Designing a minibinder for a Bacteroidota thioredoxin domain-containing protein

The target is a thioredoxin domain-containing protein from Bacteroidota: MKKSILIALFAAFLVSCGSKNTENKQAVKADTKEQCLSMTETSIVNVYYFHGKQRCKTCIAIENVTKNTIADNYKDNPNVRYVEVNIDEAQNKDLVEKYEIAFSSLIIVKADNATDLTEQAFANAVNSPDILTKLIKDEVNKHID

Starting binder: RYLELIKEGKYREVYNGMYEFFERNRNKPPYYYKEFAEEAMEAFEYLYKKEGKKELARRFKAAFYAMLAQ

Structure prediction before any mutation:
Amino acid sequence: MKKSILIALFAAFLVSCGSKNTENKQAVKADTKEQCLSMTETSIVNVYYFHGKQRCKTCIAIENVTKNTIADNYKDNPNVRYVEVNIDEAQNKDLVEKYEIAFSSLIIVKADNATDLTEQAFANAVNSPDILTKLIKDEVNKHID
Amino acid sequence: RYLELIKEGKYREVYNGMYEFFERNRNKPPYYYKEFAEEAMEAFEYLYKKEGKKELARRFKAAFYAMLAQ
Repeated sequence: MKKSILIALFAAFLVSCGSKNTENKQAVKADTKEQCLSMTETSIVNVYYFHGKQRCKTCIAIENVTKNTIADNYKDNPNVRYVEVNIDEAQNKDLVEKYEIAFSSLIIVKADNATDLTEQAFANAVNSPDILTKLIKDEVNKHID
Repeated sequence: RYLELIKEGKYREVYNGMYEFFERNRNKPPYYYKEFAEEAMEAFEYLYKKEGKKELARRFKAAFYAMLAQ
């Protein structure tokens, strides 16, 4: 487990998945092993919506449909998350470059698999939001089965 | 000059230019957009046919028509 998890976290969560046997001895009353594994980056489906500061009406609709689709259909699934990324902020530069983001883009990622739904998002978000919802759900569900 | 920007790989500038054009001209009659639309479509066609970036060209077209419909 890369990153910072580790450190602070072995007590808090749930916790820290990371470990280290250093002090991996948590007094945990519940079995958190399965949840911890399901929260790893390789098991998480990230529904990325990238956007810049130039927010057209359709760009805002894509945000709303996507955010609501994930909230309404996956709220009890910790392996699915909506991630909004401002492409104009320097801290997001590496992520923007990794997926070759040119402008507002909807991309669904799990591990090394990335599916770009940007064209369909622009075509459907305003006039056919149920179609976009179905496309998002179909793609996410391929990765949680 | 969207074609020049496309040839230079400045795709975000093309997108931002389209956005600003539509924001500035939202209530103008359709004939006002003719030259702008021709320039944009020429640039997207160049992406599609000459650079082979067919998915990017389709995304640009989808964004263009979404903005036009607003």

All structures and outcomes here are computed predictions, plausible but unconfirmed by measurement.

Round 1. Problem: Assess whether the binder swap A66->K damages binding to the target. Solution: It does; predicted binding suffers. In helix 4, A66 rests against target T58. Lysine also reaches target F122, but the binder shifts, and its helix 2 loses contacts with target A102, S104 and Q54. The longer side chain may not fit the original pose. The starting design remains the baseline.

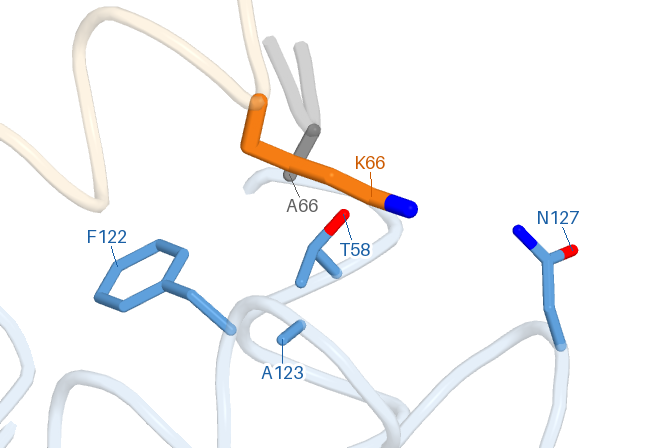
A66->K, with the old side chain gray, the new one orange, and target residues, including T58 and F122, blue. Throughout, dashed lines are the polar contacts of just the one model drawn; only those that persist from model to model count as bonds in the text.

Round 2. Problem: Any binding penalty from Y19->H? Solution: Yes, a predicted penalty. In helix 2, Y19 lies across target Q54, R55 and C56. The smaller histidine hydrogen-bonds to Q54 but leaves R55, while binder M67 loses target C56. The new bond may not repay the lost packing, and the swap is dropped.

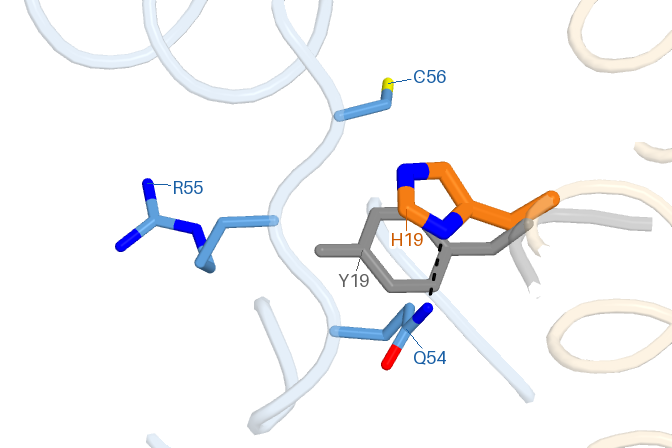
Y19->H beside target Q54, R55 and C56.

Round 3. Problem: Would a variant with E20->N and A62->L bind better or worse than the baseline? Solution: Worse, as modelled. N20 gains a hydrogen bond to target Q54, and L62 meets target E119 as alanine does. However, binder Y19 and A63 lose target C56 and F122, respectively. Neither swap can be blamed separately, and neither is kept.

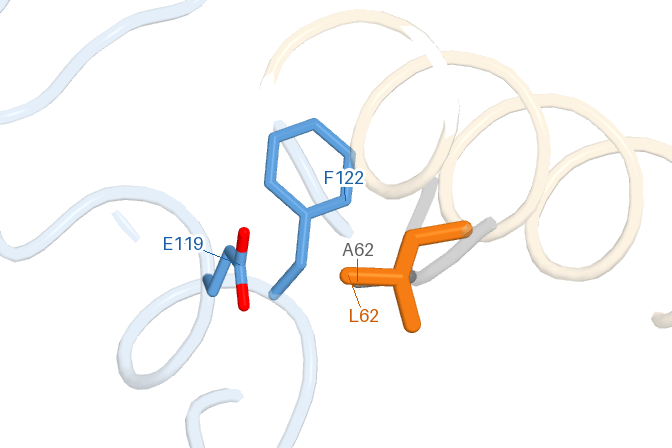
A62->L beside target E119 and F122.

Round 4. Problem: How would you describe the impact of Q70->E on binding? Solution: Positive, the prediction says. The binder's last residue keeps its contact with target K57 and its hydrogen bond to target T58, and now bonds to the backbone of both. They begin a helix, where exposed amide groups plausibly welcome a negative charge. The E70 design becomes the baseline.

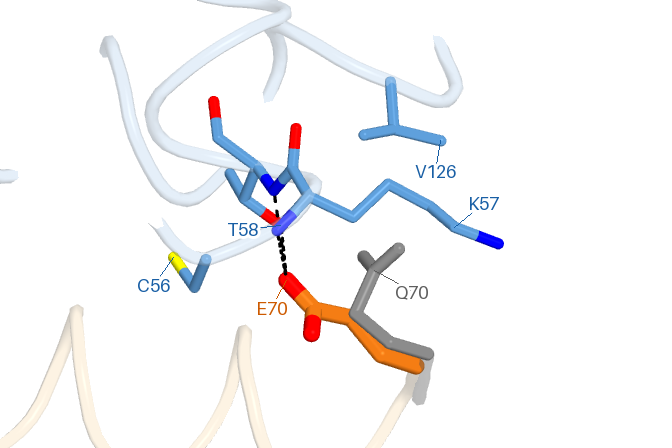
Q70->E beside target C56, K57 and T58.

Round 5. Problem: Give a verdict on Y19->R with R59->W: tighter, looser, or same binding? Solution: Far looser in the prediction, with no reliable placement of the binder. In the baseline, Y19 covers target Q54 and C56, while R59 in helix 4 touches target F103 and T118 and forms a salt bridge with target D116. Disturbing either site could be responsible, so both swaps are discarded.

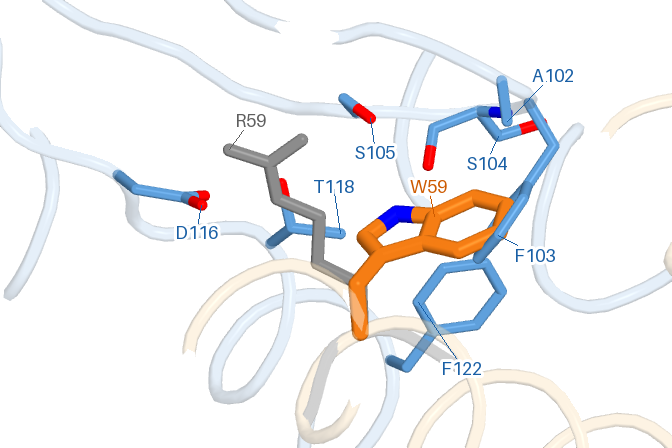
R59->W laid onto the earlier pose, near target F103, D116 and T118.

Round 6. Problem: Is E20->D with E70->K a gain-of-affinity pair? Solution: No, it sharply reduces predicted affinity. Binder position 20 only grazes target Q54 either way, but K70 loses the hydrogen bonds to target K57 and T58. A positive charge near K57 is the likelier cause, though it is not tested alone. The baseline stands.

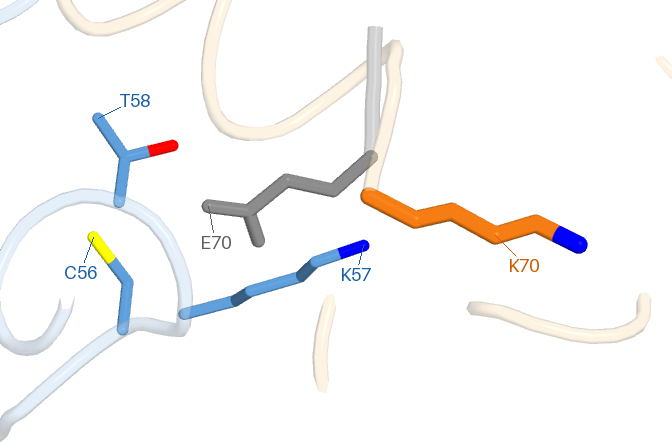
E70->K beside target C56, K57 and T58.

Round 7. Problem: Assess whether K53->L damages binding. Solution: It doesn't; predicted binding is about the same. K53, in a binder loop, forms a salt bridge with target E100, whereas leucine finds no lasting partner. That bridge appears dispensable, but with no gain the baseline keeps lysine.

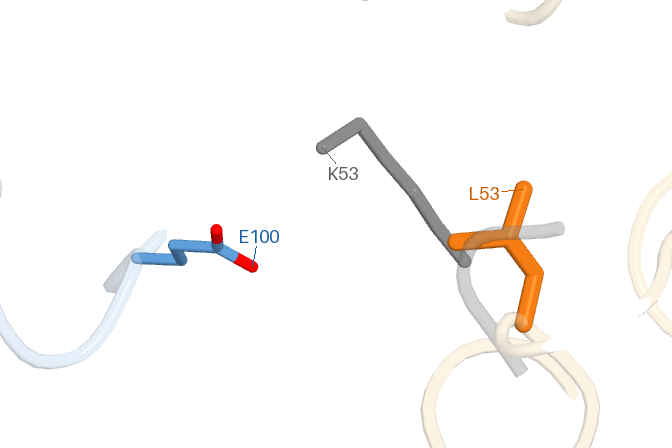
K53->L near target E100.

Round 8. Problem: Any binding penalty from E70->W? Solution: Yes, a large computed penalty. Tryptophan still leans on target K57 but makes none of glutamate's hydrogen bonds, and binder M67 loses target C56. Bulk seems a poor substitute for an acceptor at this helix end, so E70 stays.

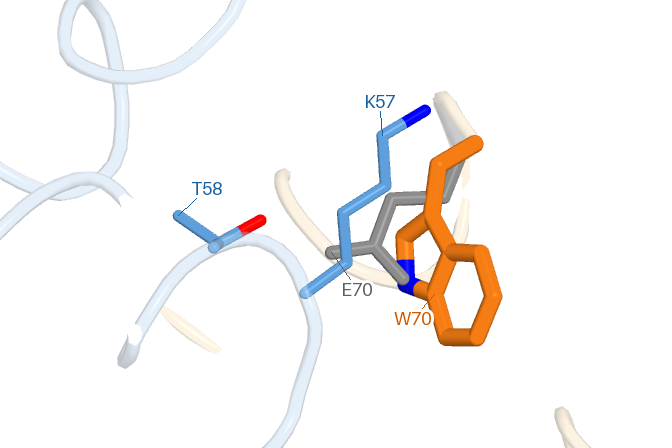
E70->W near target K57 and T58, with the old binder laid onto the new pose.

Round 9. Problem: Would the Y11->V variant bind better or worse than the baseline? Solution: Worse, by prediction. Y11 in helix 2 only brushes target A102, while valine settles against target A102 and F103. Meanwhile, binder Y15 loses target Q54. Closer packing here may unsettle the rest of the helix, and Y11 is retained.

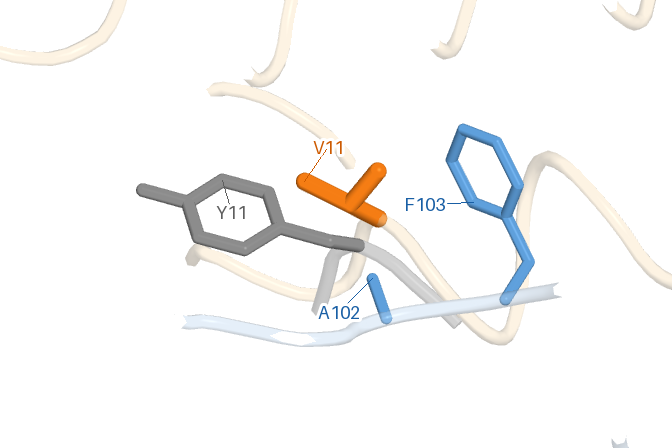
Y11->V beside target A102 and F103.

Round 10. Problem: How would you describe the impact of Y19->H now that the binder carries E70? Solution: Negligible, as modelled. Both rings contact target Q54 and C56. Unlike in round 2, tyrosine has no contact with target R55 to lose, which may explain why the same swap fares differently. The baseline keeps Y19.

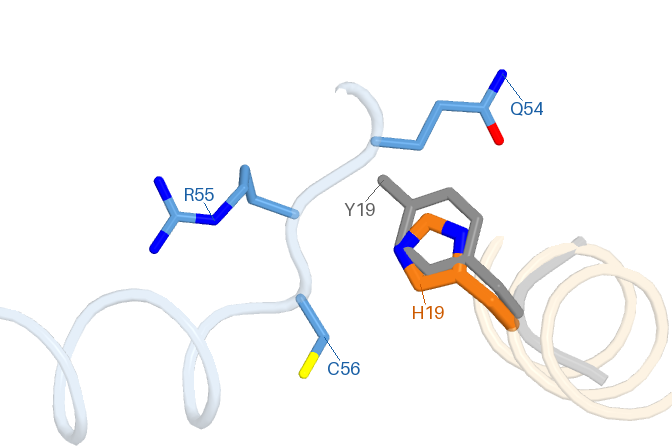
Y19->H near target Q54, R55 and C56.

Round 11. Problem: Give a verdict on R58->Y: tighter, looser, or same binding? Solution: Looser, by prediction. At this helix 4 position, both side chains merely skim target E119, so the contacts do not explain the result. Losing a positive charge near an acid may matter. R58 stays.

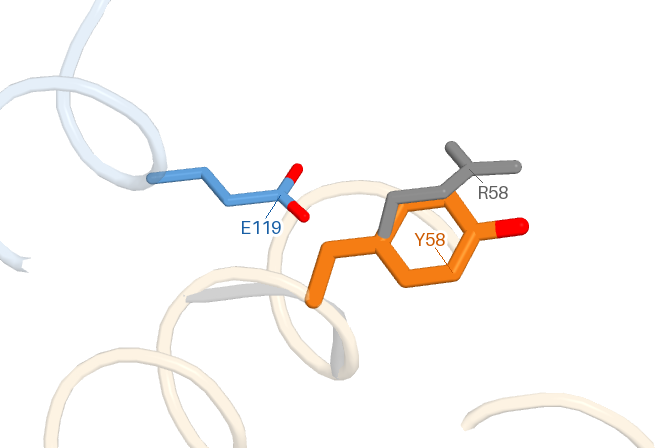
R58->Y near target E119, with the old binder laid onto the new pose.

Round 12. Problem: Is Y15->F a gain-of-affinity swap? Solution: Yes, predicted affinity improves. Y15 in helix 2 contacts target Q54 and F103 and hydrogen-bonds to the Q54 backbone. Phenylalanine keeps only F103. Perhaps burying the hydroxyl costs more than its bond returns, making a nonpolar ring the better match. F15 joins the baseline.

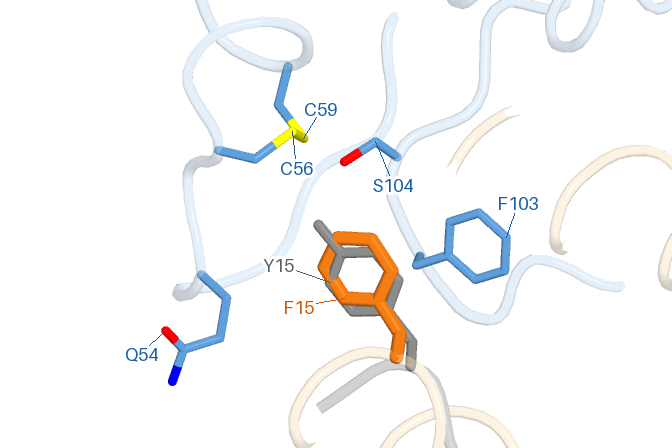
Y15->F among target Q54, C56, F103 and S104.

Round 13. Problem: Assess whether E51->K with R59->Q damages binding. Solution: It doesn't; predicted binding improves. Binder loop position 51 makes no lasting contact either way. Q59 replaces the salt bridge to target D116 with a hydrogen bond, gives up the target E100 backbone, and touches target E119 as well as F103 and T118. Binder F15 now reaches target F122, and binder R58 forms a salt bridge with target E119. The shorter glutamine may seat the helix better, though K51 could help through overall charge. Both enter the baseline.

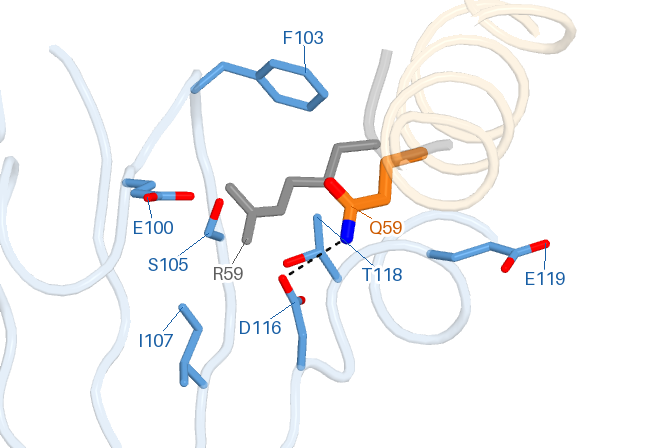
R59->Q among target F103, D116, T118 and E119.

Round 14. Problem: Any binding penalty from R58->D? Solution: Yes, a severe predicted penalty, and the binder cannot be placed with confidence. Aspartate cannot replace arginine's salt bridge with target E119 and probably repels that acid. The baseline is unchanged.

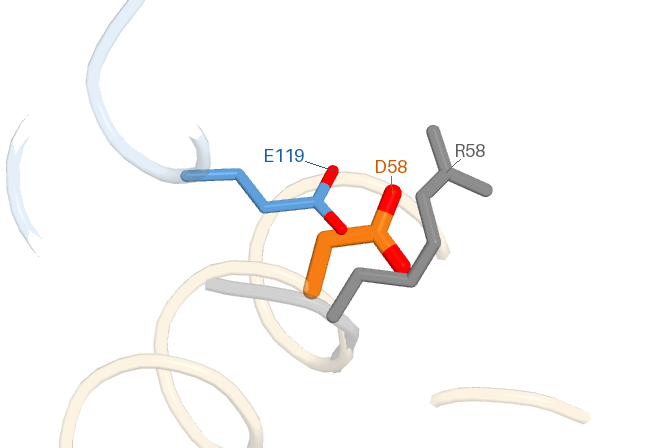
R58->D laid onto the earlier pose, near target E119.

Round 15. Problem: Would the R58->N variant bind better or worse than the baseline? Solution: Worse, as computed. The short, neutral asparagine hardly reaches target E119, and the salt bridge disappears. The drop is milder than with aspartate, consistent with losing attraction without adding repulsion. Arginine is kept.

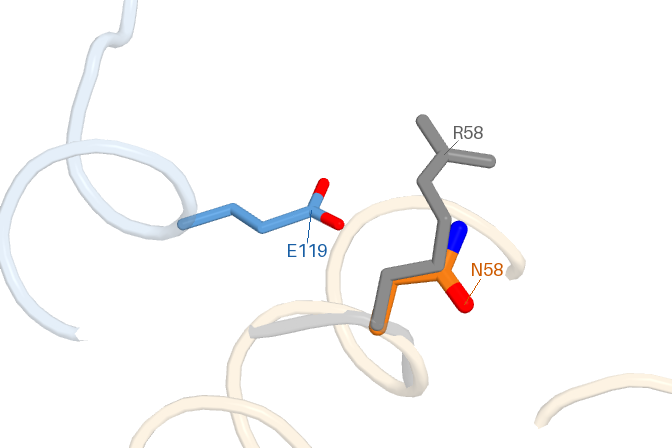
R58->N near target E119.

Round 16. Problem: How would you describe the impact of F15->R with R58->A? Solution: Strongly negative in the prediction, with no dependable pose. The pair removes the ring that meets target F103 and F122 and the charge that pairs with target E119. Both losses probably hurt, but their shares are unknown. Neither swap is kept.

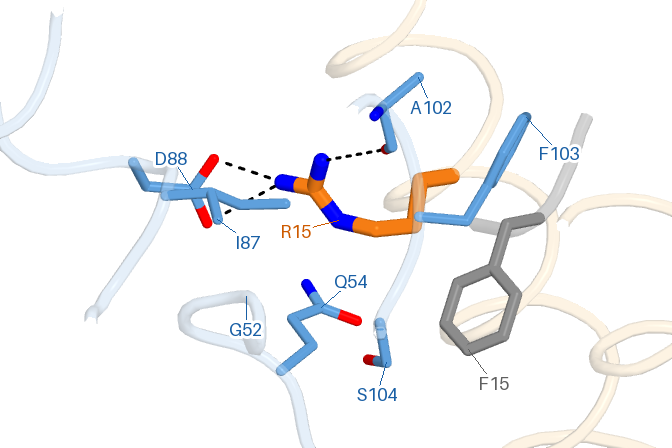
F15->R among target Q54, A102, F103 and S104.

Round 17. Problem: Give a verdict on F15->N with E70->G: tighter, looser, or same binding? Solution: Far looser, as modelled. N15 retains target F103 but loses target F122, while G70 keeps only a backbone hydrogen bond to target K57. Binder R58 and Q59 also lose their bonds to target E119 and D116, respectively. New contacts elsewhere apparently cannot compensate, and both swaps are dropped.

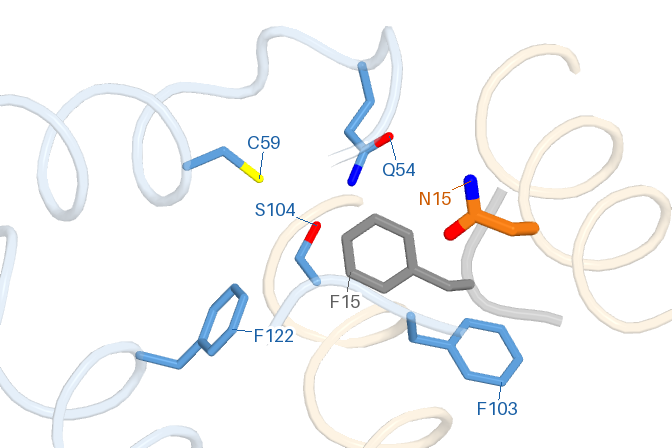
F15->N among target Q54, F103 and F122.

Round 18. Problem: Is Q59->Y a gain-of-affinity swap? Solution: No, predicted affinity falls steeply, and no trustworthy pose emerges. Glutamine fits among target F103, T118 and E119 while bonding to target D116. A rigid ring may crowd this site, which would also fit the tryptophan variant in round 5. Q59 stays.

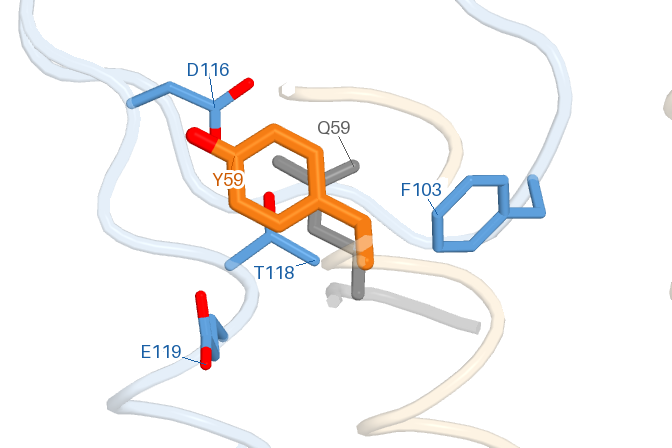
Q59->Y among target F103, D116, T118 and E119.

The best design carries Y15->F, E51->K, R59->Q and Q70->E. It is predicted to bind far better than the start, with a confidently modelled interface.

Final binder: RYLELIKEGKYREVFNGMYEFFERNRNKPPYYYKEFAEEAMEAFEYLYKKKGKKELARQFKAAFYAMLAE

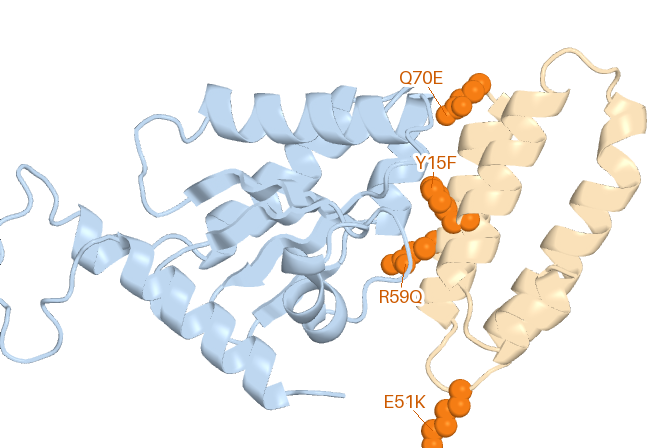
The final complex, with the target pale blue, the binder pale orange, and side chains that differ from the start as orange spheres.

The predictions favor a nonpolar center with polar anchors beside it. At the center, binder F15, F60 and A63 cover target F103 and F122, and phenylalanine is preferred to tyrosine at position 15. Binder position 70 favors glutamate, which hydrogen-bonds to the helix start at target K57 and T58. Facing the target's acids, binder position 58 favors arginine opposite E119, and position 59 suits glutamine opposite D116, although that gain is seen only alongside binder K51. Binder Y19 covers target Q54 and C56, with histidine tolerated in the E70 background, while the salt bridge from binder K53 appears optional.

On the binder, the predictions argue against neutral and especially acidic replacements at 58, large rings at 59, lysine at 66, valine at 11, and side chains that give up the hydrogen bonds at 70.